The target is the ATP-binding protein of a phosphate ABC transporter from a Planctomycetota bacterium, or possibly one domain of it: MLQVRGLRTRCRTGVVGPLQFEVPSGEVFAILGPSGSGKTTVLRMIVRLEDAEGEVMLDGEDLWRLQPHILRRKVALVPQEPVVFSGTVFENISYGRLLRGENMRRDEAADLLSVCGLSEDFLDETAAKLSTGEKMRVCIARALANKPVVLMLDEPTAALDPSIGAKVLHAVFTHMRQQGGAVVLVTHRVQDALSFAERALIIRNGRQIAVGNIPEILHSPEADFLKQPHA

The starting design is a 78-residue minibinder: MYSKEFEEFVKKVKKINSETIEETVEKILDEYLKGDPELRKKVEKVYEKMSEEEVADILINGGPKVLLEQMVRRAKKQ

Predicted structure:
């Protein structure tokens, strides 16, 4: 279980928070809001890529007491702009394990690619030559290779064809749920939240507007700004 | 006991990461800091003190813009 309490930016620049929410094991939880609302900053604060105050607990333990590289193995963040290293897809997927002196079998990497909608034939492809959508899938597979307790995805559907992206994300979320993990999905699209998550945090102008079951919180007047045709 | 093949593979992956990191950092500095040579110089000193593992970790989890923000923040604290 991920628990976030009183989470806010440490300084006045980029003010976000305070935020209060939790994500049980096996849940897909959305952070929903327009561009510039602070959605991405929330993820960065959780994994200490942004200076923040408050508490972040993972399974009853203070996440921020861990060294950043250990913390980010347990709570993995896949940013909207994926970065791949100049090697093969296999070399990219296995990176985190190799830093720890752990071997990764090719069949395990192939299974993770399959979860992300790519065939094992991609393992020997040069990662830098892939499309943006293929790079995003490789980055998700790379994150999954570390067996995170929480997987956080920042606008993952932006790089993917809508029909293919939906199948990939459902498979990734099923994989996480089968391992007892949780998912945090950041999106500005109400339909993404409805398609993949049961509960959400709604954020606007850096402020928590609502948290709860997505159909219920969308009916509140405070959420009307998300229903605009131009959002 | 590690095999010789595993050790060679680890060396290859680390070299590949170093090349990607260097290219990414140079592009970031050229794009965002070319108009401020004093700040660029301080950021370069911060980068020189960071381990490649730390830089890679920030790139993987945050992307190039977050890496720049982290380096600039540290440079301004000097």
């Amino acid at each position: 279980m991920l628990q976030v309490r009183g989470l806010r930016t440490r300084c006045r620049t980029g003010v976000v928070g305070p935020l209060q929410f939790e994500v049980p094991s096996g849940e897909v939880f959305a952070i929903l809001g327009p561009s510039g609302s602070g959605k991405t900053t929330v993820l960065r604060m959780i994994v200490r890529l942004e200076d923040a105050e408050g508490e972040v607990m993972l399974d009853g333990e203070d996440l921020w007491r861990l060294q950043p590289h250990i913390l980010r193995r347990k709570v993995a963040l896949v940013p909207q702009e994926p970065v791949v290293f100049s090697g093969t897809v296999f070399e990219n997927i296995s990176y985190g394990r190799l830093l720890r002196g752990e071997n990764m079998r090719r069949d395990e990497a192939a299974d993770l690619l399959s979860v992300c909608g790519l065939s094992e034939d991609f393992l020997d492809e040069t990662a830098a030559k892939l499309s943006t959508g293929e790079k995003m899938r490789v980055c998700i597979a790379r994150a999954l290779a570390n067996k995170p307790v929480v997987l956080m995805l920042d606008e993952p559907t932006a790089a993917l064809d809508p029909s293919i992206g939906a199948k990939v994300l459902h498979a990734v979320f099923t994989h996480m749920r089968q391992q007892g993990g949780a998912v945090v999905l950041v999106t500005h699209r109400v339909q993404d939240a409805l398609s993949f998550a049961e509960r959400a945090l709604i954020i606007r102008n850096g402020r928590q507007i609502a948290v709860g079951n997505i159909p219920e919180i969308l009916h509140s007047p405070e959420a009307d700004f998300l229903k605009q045709p131009h959002a | 006991m590690y095999s010789k093949e595993f050790e060679e593979f680890v060396k290859k992956v680390k070299k590949i990461n170093s090349e990607t990191i260097e290219e990414t950092v140079e592009k970031i500095l050229d794009e965002y800091l070319k108009g401020d040579p004093e700040l660029r110089k301080k950021v370069e000193k911060v980068y020189e003190k960071m381990s490649e593992e730390e830089v890679a970790d920030i790139l993987i989890n945050g992307g190039p813009k977050v890496l720049l923000e982290q380096m600039v923040r540290r440079a301004k604290k000097q």

The site is a largely nonpolar surface bordered by charges. Helix 1 of the binder lies along the target's F90, E91, Y95 and L98 and reaches the target loop carrying F85, S86 and G87. Binder helix 3 meets the target's F85 and Y95 as well, and extends to its H69, R72 and L77, while binder helix 4 sits by the target's L49, E50 and D51. All structures and changes in binding described here are computational predictions rather than experimental observations.

Round 1 replaces E with Y at binder position 53, in helix 3, and predicted affinity falls. The glutamate rests against the target's L99, and the tyrosine keeps that contact while also reaching the target's H69. Elsewhere, the binder's Y2 loses its hydrogen bond to the backbone of target G101, and its V13 leaves target E91. These losses may outweigh the local gain. The starting design is kept.

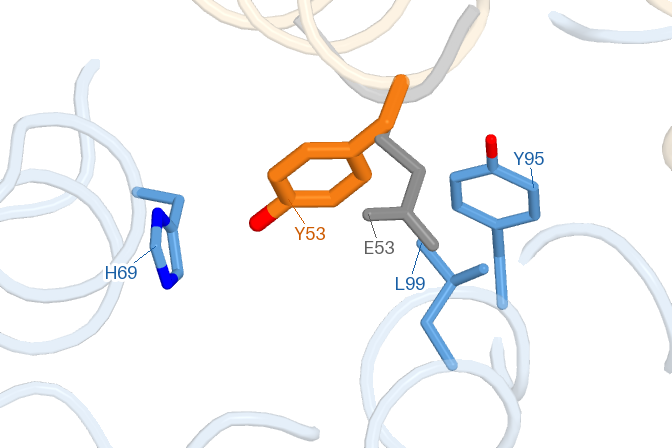
E to Y at position 53 beside the target's H69, Y95 and L99, with the old side chain in gray, the new one in orange and target residues in blue. Here and below, any dashes link polar atoms that lie close in one sampled model; only those that persist from model to model count as bonds in the text.

In round 2, I to R at position 16 in helix 1 raises predicted affinity. The isoleucine lies against the target's F85, S86 and G87. The arginine gives up F85 but stays on the other two, forms a salt bridge with the target's E91, and makes a hydrogen bond to S86 through its backbone. A long chain with a charged tip can follow a loop and still reach a nearby carboxylate, which plausibly helps here. R16 is carried forward.

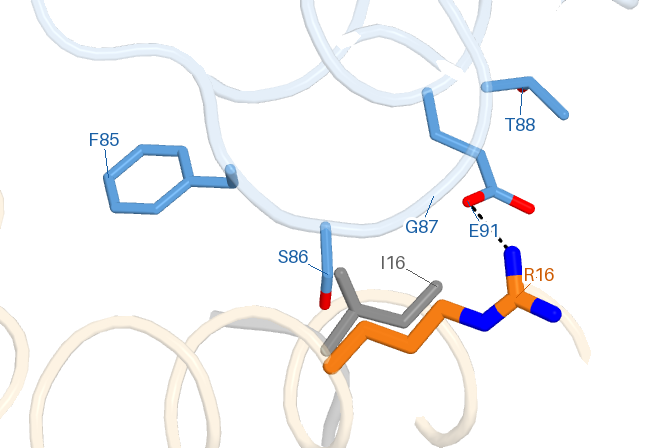
I to R at position 16, with the target's F85, S86, G87 and E91.

Predicted affinity falls sharply in round 3, with A to K at position 56 in helix 3. The alanine touches the target's Y95, and the lysine touches both Y95 and F85. Added contact is therefore no guarantee of improvement. In this version of the binder, there may be no comfortable way to fit a long, charged side chain against the two rings.

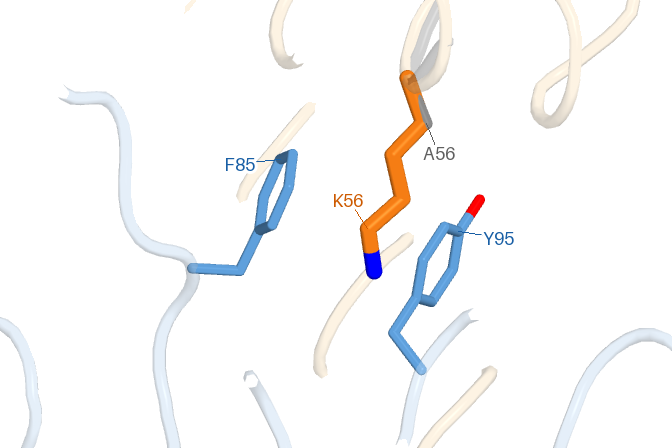
A to K at position 56, with the target's F85 and Y95.

Round 4 tests D to Y at the neighboring position 57, and predicted affinity falls. The aspartate forms a salt bridge with the target's R72, whereas the tyrosine only packs against R72 and the target's L49. The binder's N61 also shifts its packing from R72 to target L77. The likely lesson is that a ring compensates poorly for the loss of a complementary charge.

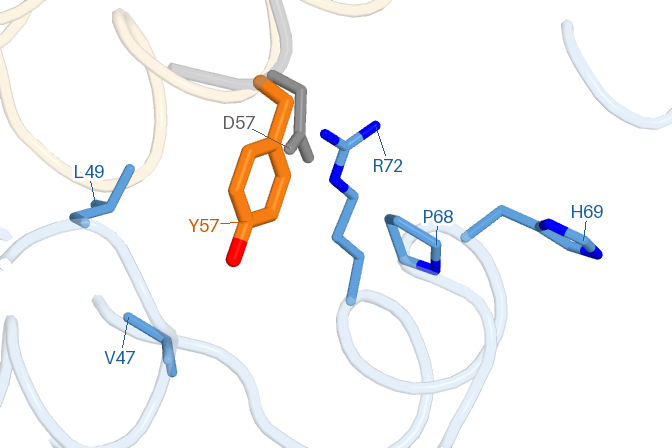
D to Y at position 57, with the target's L49, H69 and R72.

With I to Y at position 21 in helix 1, round 5 lowers predicted affinity. The isoleucine only grazes the target's F85, while the tyrosine packs against it and hydrogen-bonds to the target's Y95. The binder's V13 and D57 also gain contact with the target's Y95 and H69, respectively. These changes look favorable and do not explain the result.

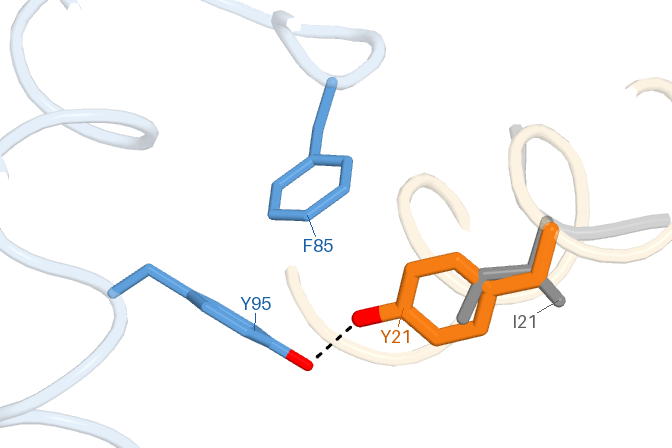
I to Y at position 21, with the target's F85 and Y95.

Round 6 makes another replacement there, I to R at position 21, and predicted affinity falls steeply. The arginine finds no lasting partner on the target, and the binder's distant R73 loses a salt bridge with target E50. Since both replacements are larger and more polar than isoleucine, the original residue may matter for the binder's own packing more than for direct contact. I21 stays.

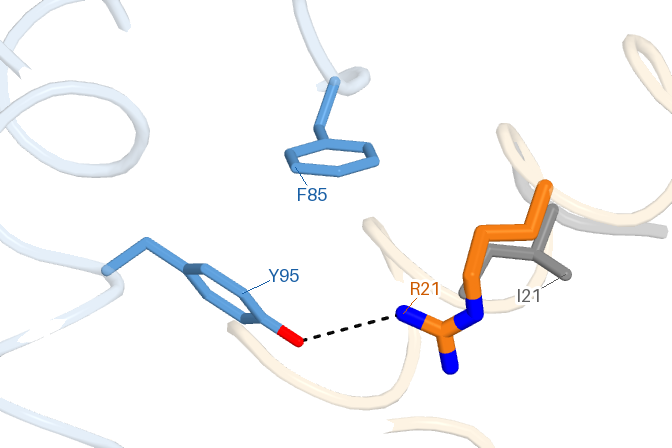
I to R at position 21, with the target's F85 and Y95.

A large fall in predicted affinity follows I to W at position 60 in round 7. Both side chains sit on helix 3 against the target's F85, Y95 and R142, so the extra bulk brings no new partner. Meanwhile, target Y95 loses contact with the binder's A56 and gains it with the binder's V13. This suggests a space that isoleucine already fills and that tryptophan can occupy only by disturbing its surroundings.

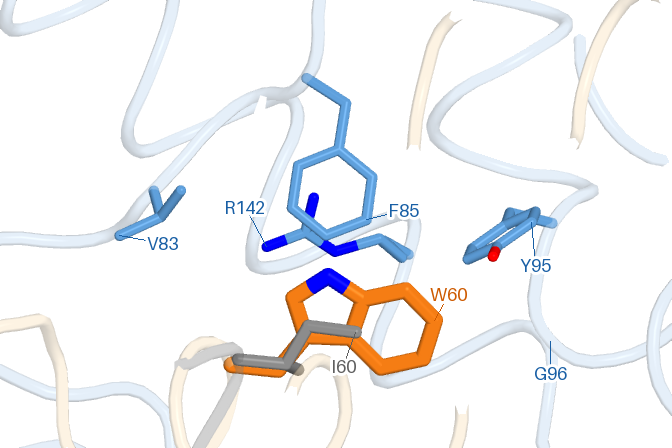
I to W at position 60, with the target's F85, Y95 and R142.

Round 8 changes F to Y at position 9 in helix 1, leaving predicted affinity about the same. The phenylalanine packs against the target's F90, E91 and L98, of which the tyrosine retains only L98. The binder's F6 and R16 lose touch with target E102 and G87, respectively, while its I21 settles against target F85. The added hydroxyl seems tolerated but offers no advantage, so F9 remains.

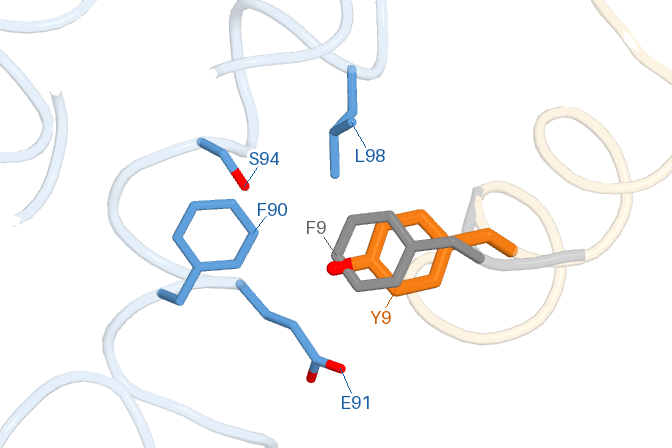
F to Y at position 9, with the target's F90, E91 and L98.

In round 9, N to L at position 61 in helix 3 makes predicted affinity fall markedly. The asparagine lies against the target's R72 and hydrogen-bonds to the backbone of target L77. Leucine is similar in size and touches both residues, but it cannot form that bond. Covering a polar backbone group without giving it a partner is generally costly, and that probably accounts for the loss.

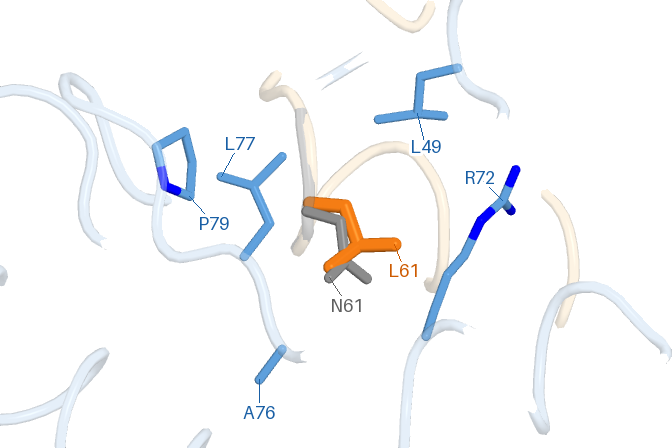
N to L at position 61, with the target's R72, A76 and L77.

Round 10 introduces N to I at position 17 in helix 1, and predicted affinity rises. This asparagine lies against the target's F85 and Y95 without hydrogen-bonding to the target. Isoleucine keeps the same partners and presumably offers their rings a better nonpolar surface. The binder's A56 and D57 gain contact with target F85 and H69, respectively. The improvement comes despite the loss of a hydrogen bond from binder T20 to target S86, of packing between binder E53 and target L99, and of the salt bridge from binder R73 to target E50. The best design so far now carries R16 and I17.

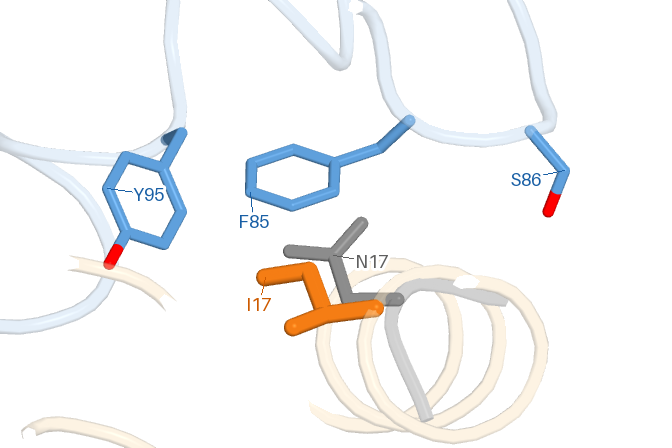
N to I at position 17, with the target's F85, S86 and Y95.

Round 11 repeats A to K at position 56 on this new background, and predicted affinity holds roughly steady. The alanine now touches the target's F85 and Y95. The lysine keeps both and extends to target L99, and the binder's E69 is no longer close to the like charge of target E50. The only sequence difference from round 3 is I17, which shares the same two rings and may change how the lysine is accommodated. A replacement's cost can evidently depend on its neighbors. With nothing gained, A56 stays.

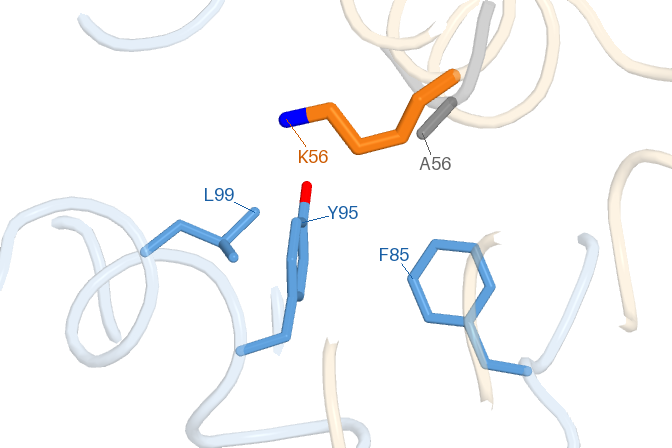
A to K at position 56, with the target's F85, Y95 and L99.

Predicted affinity is essentially unchanged in round 12 by K to G at position 15. Neither residue makes lasting contact with the target. Glycine tends to destabilize helices, but no penalty is apparent at this point in helix 1. The lysine is retained.

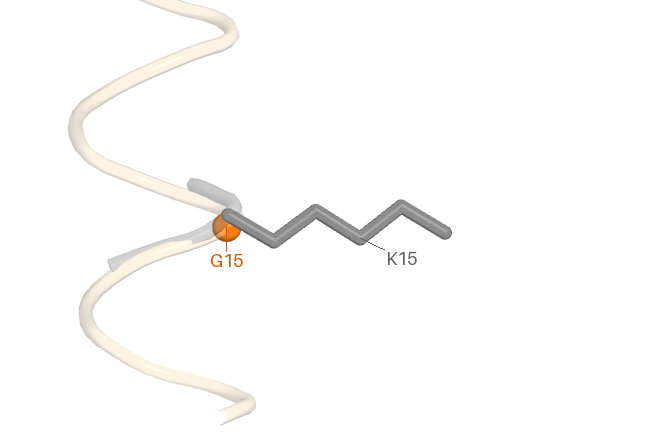
K to G at position 15, with no target residue near enough to be drawn.

Round 13 replaces R with Y at position 16, with little effect on predicted affinity. The tyrosine packs against the target's S86, G87 and E91, but lacks the arginine's salt bridge and backbone hydrogen bond. The binder's T20 recovers its hydrogen bond to target S86, perhaps in compensation, while its R73 loses a salt bridge with target D51. R16 is kept, although its charge appears dispensable in this background.

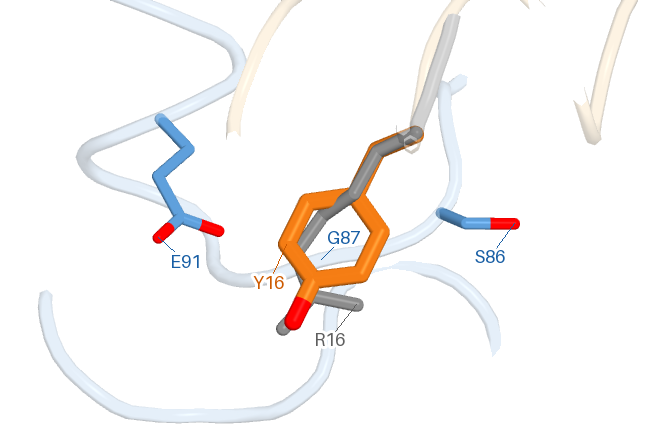
R to Y at position 16, with the target's S86, G87 and E91.

In round 14, R to K at position 73 in helix 4 leaves predicted affinity much as it was. The arginine packs against the target's D51 and forms a salt bridge with it, but also approaches the positive charge of target R12. The lysine keeps only the salt bridge, and the binder's A56 loses contact with target F85. Less repulsion may balance less packing, and the replacement is not adopted.

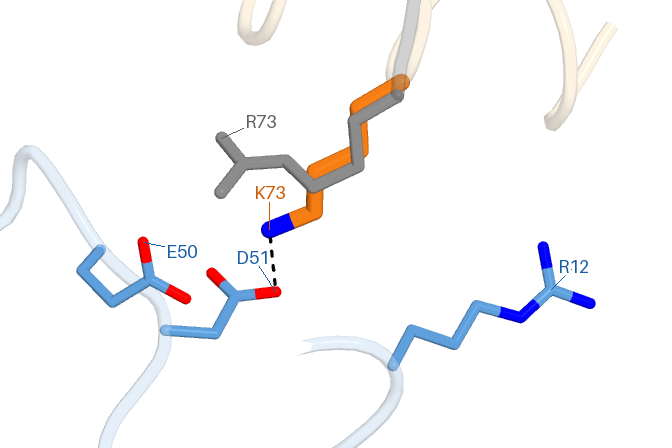
R to K at position 73, with the target's R12, E50 and D51.

Round 15 tries R to V at position 16, and predicted affinity stays about level. The valine loses the arginine's polar interactions and lies against the target's F85, S86 and G87, as the original isoleucine does. Binder T20 again recovers its hydrogen bond to target S86, while binder A56 leaves target F85. Arginine thus outperforms isoleucine alongside N17, yet only matches tyrosine and valine alongside I17, which suggests that this loop can be engaged in several comparable ways.

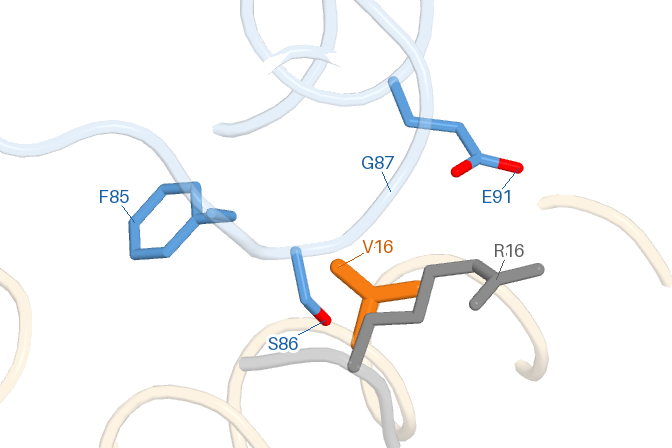
R to V at position 16, with the target's F85, S86, G87 and E91.

The best design overall carries I to R at position 16 and N to I at position 17. Its predicted affinity exceeds that of the starting design, and its interface is modelled with confidence.

Its sequence is: MYSKEFEEFVKKVKKRISETIEETVEKILDEYLKGDPELRKKVEKVYEKMSEEEVADILINGGPKVLLEQMVRRAKKQ

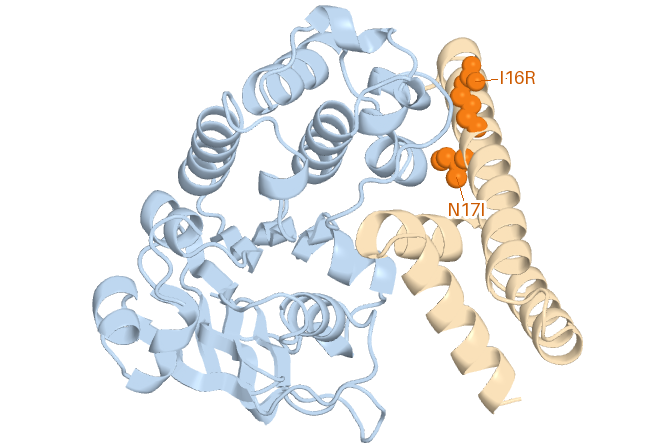
The whole final complex, with the target in pale blue, the binder in pale orange and the side chains that differ from the start as orange spheres.

For this target, the predictions favor a binder that covers the target's F85 and Y95 with modestly sized nonpolar side chains, supplied here by I17, A56 and I60. The binder's F6, F9, V10 and V13 extend that surface over target L98, though of these only position 9 is tested. Polar residues are favored where they have a specific partner, with binder D57 opposite target R72 and binder N61 bonded to the backbone of target L77. Binder position 16 accepts arginine, tyrosine or valine once I17 is present, and position 73 accepts either arginine or lysine opposite target D51. The replacements to avoid in the binder are tryptophan at 60, leucine at 61, tyrosine at 53 or 57, and tyrosine or arginine at 21. Lysine at 56 is neutral at best. Throughout, the predictions favor matching the size and polarity of each side chain to its surroundings over simply adding contacts.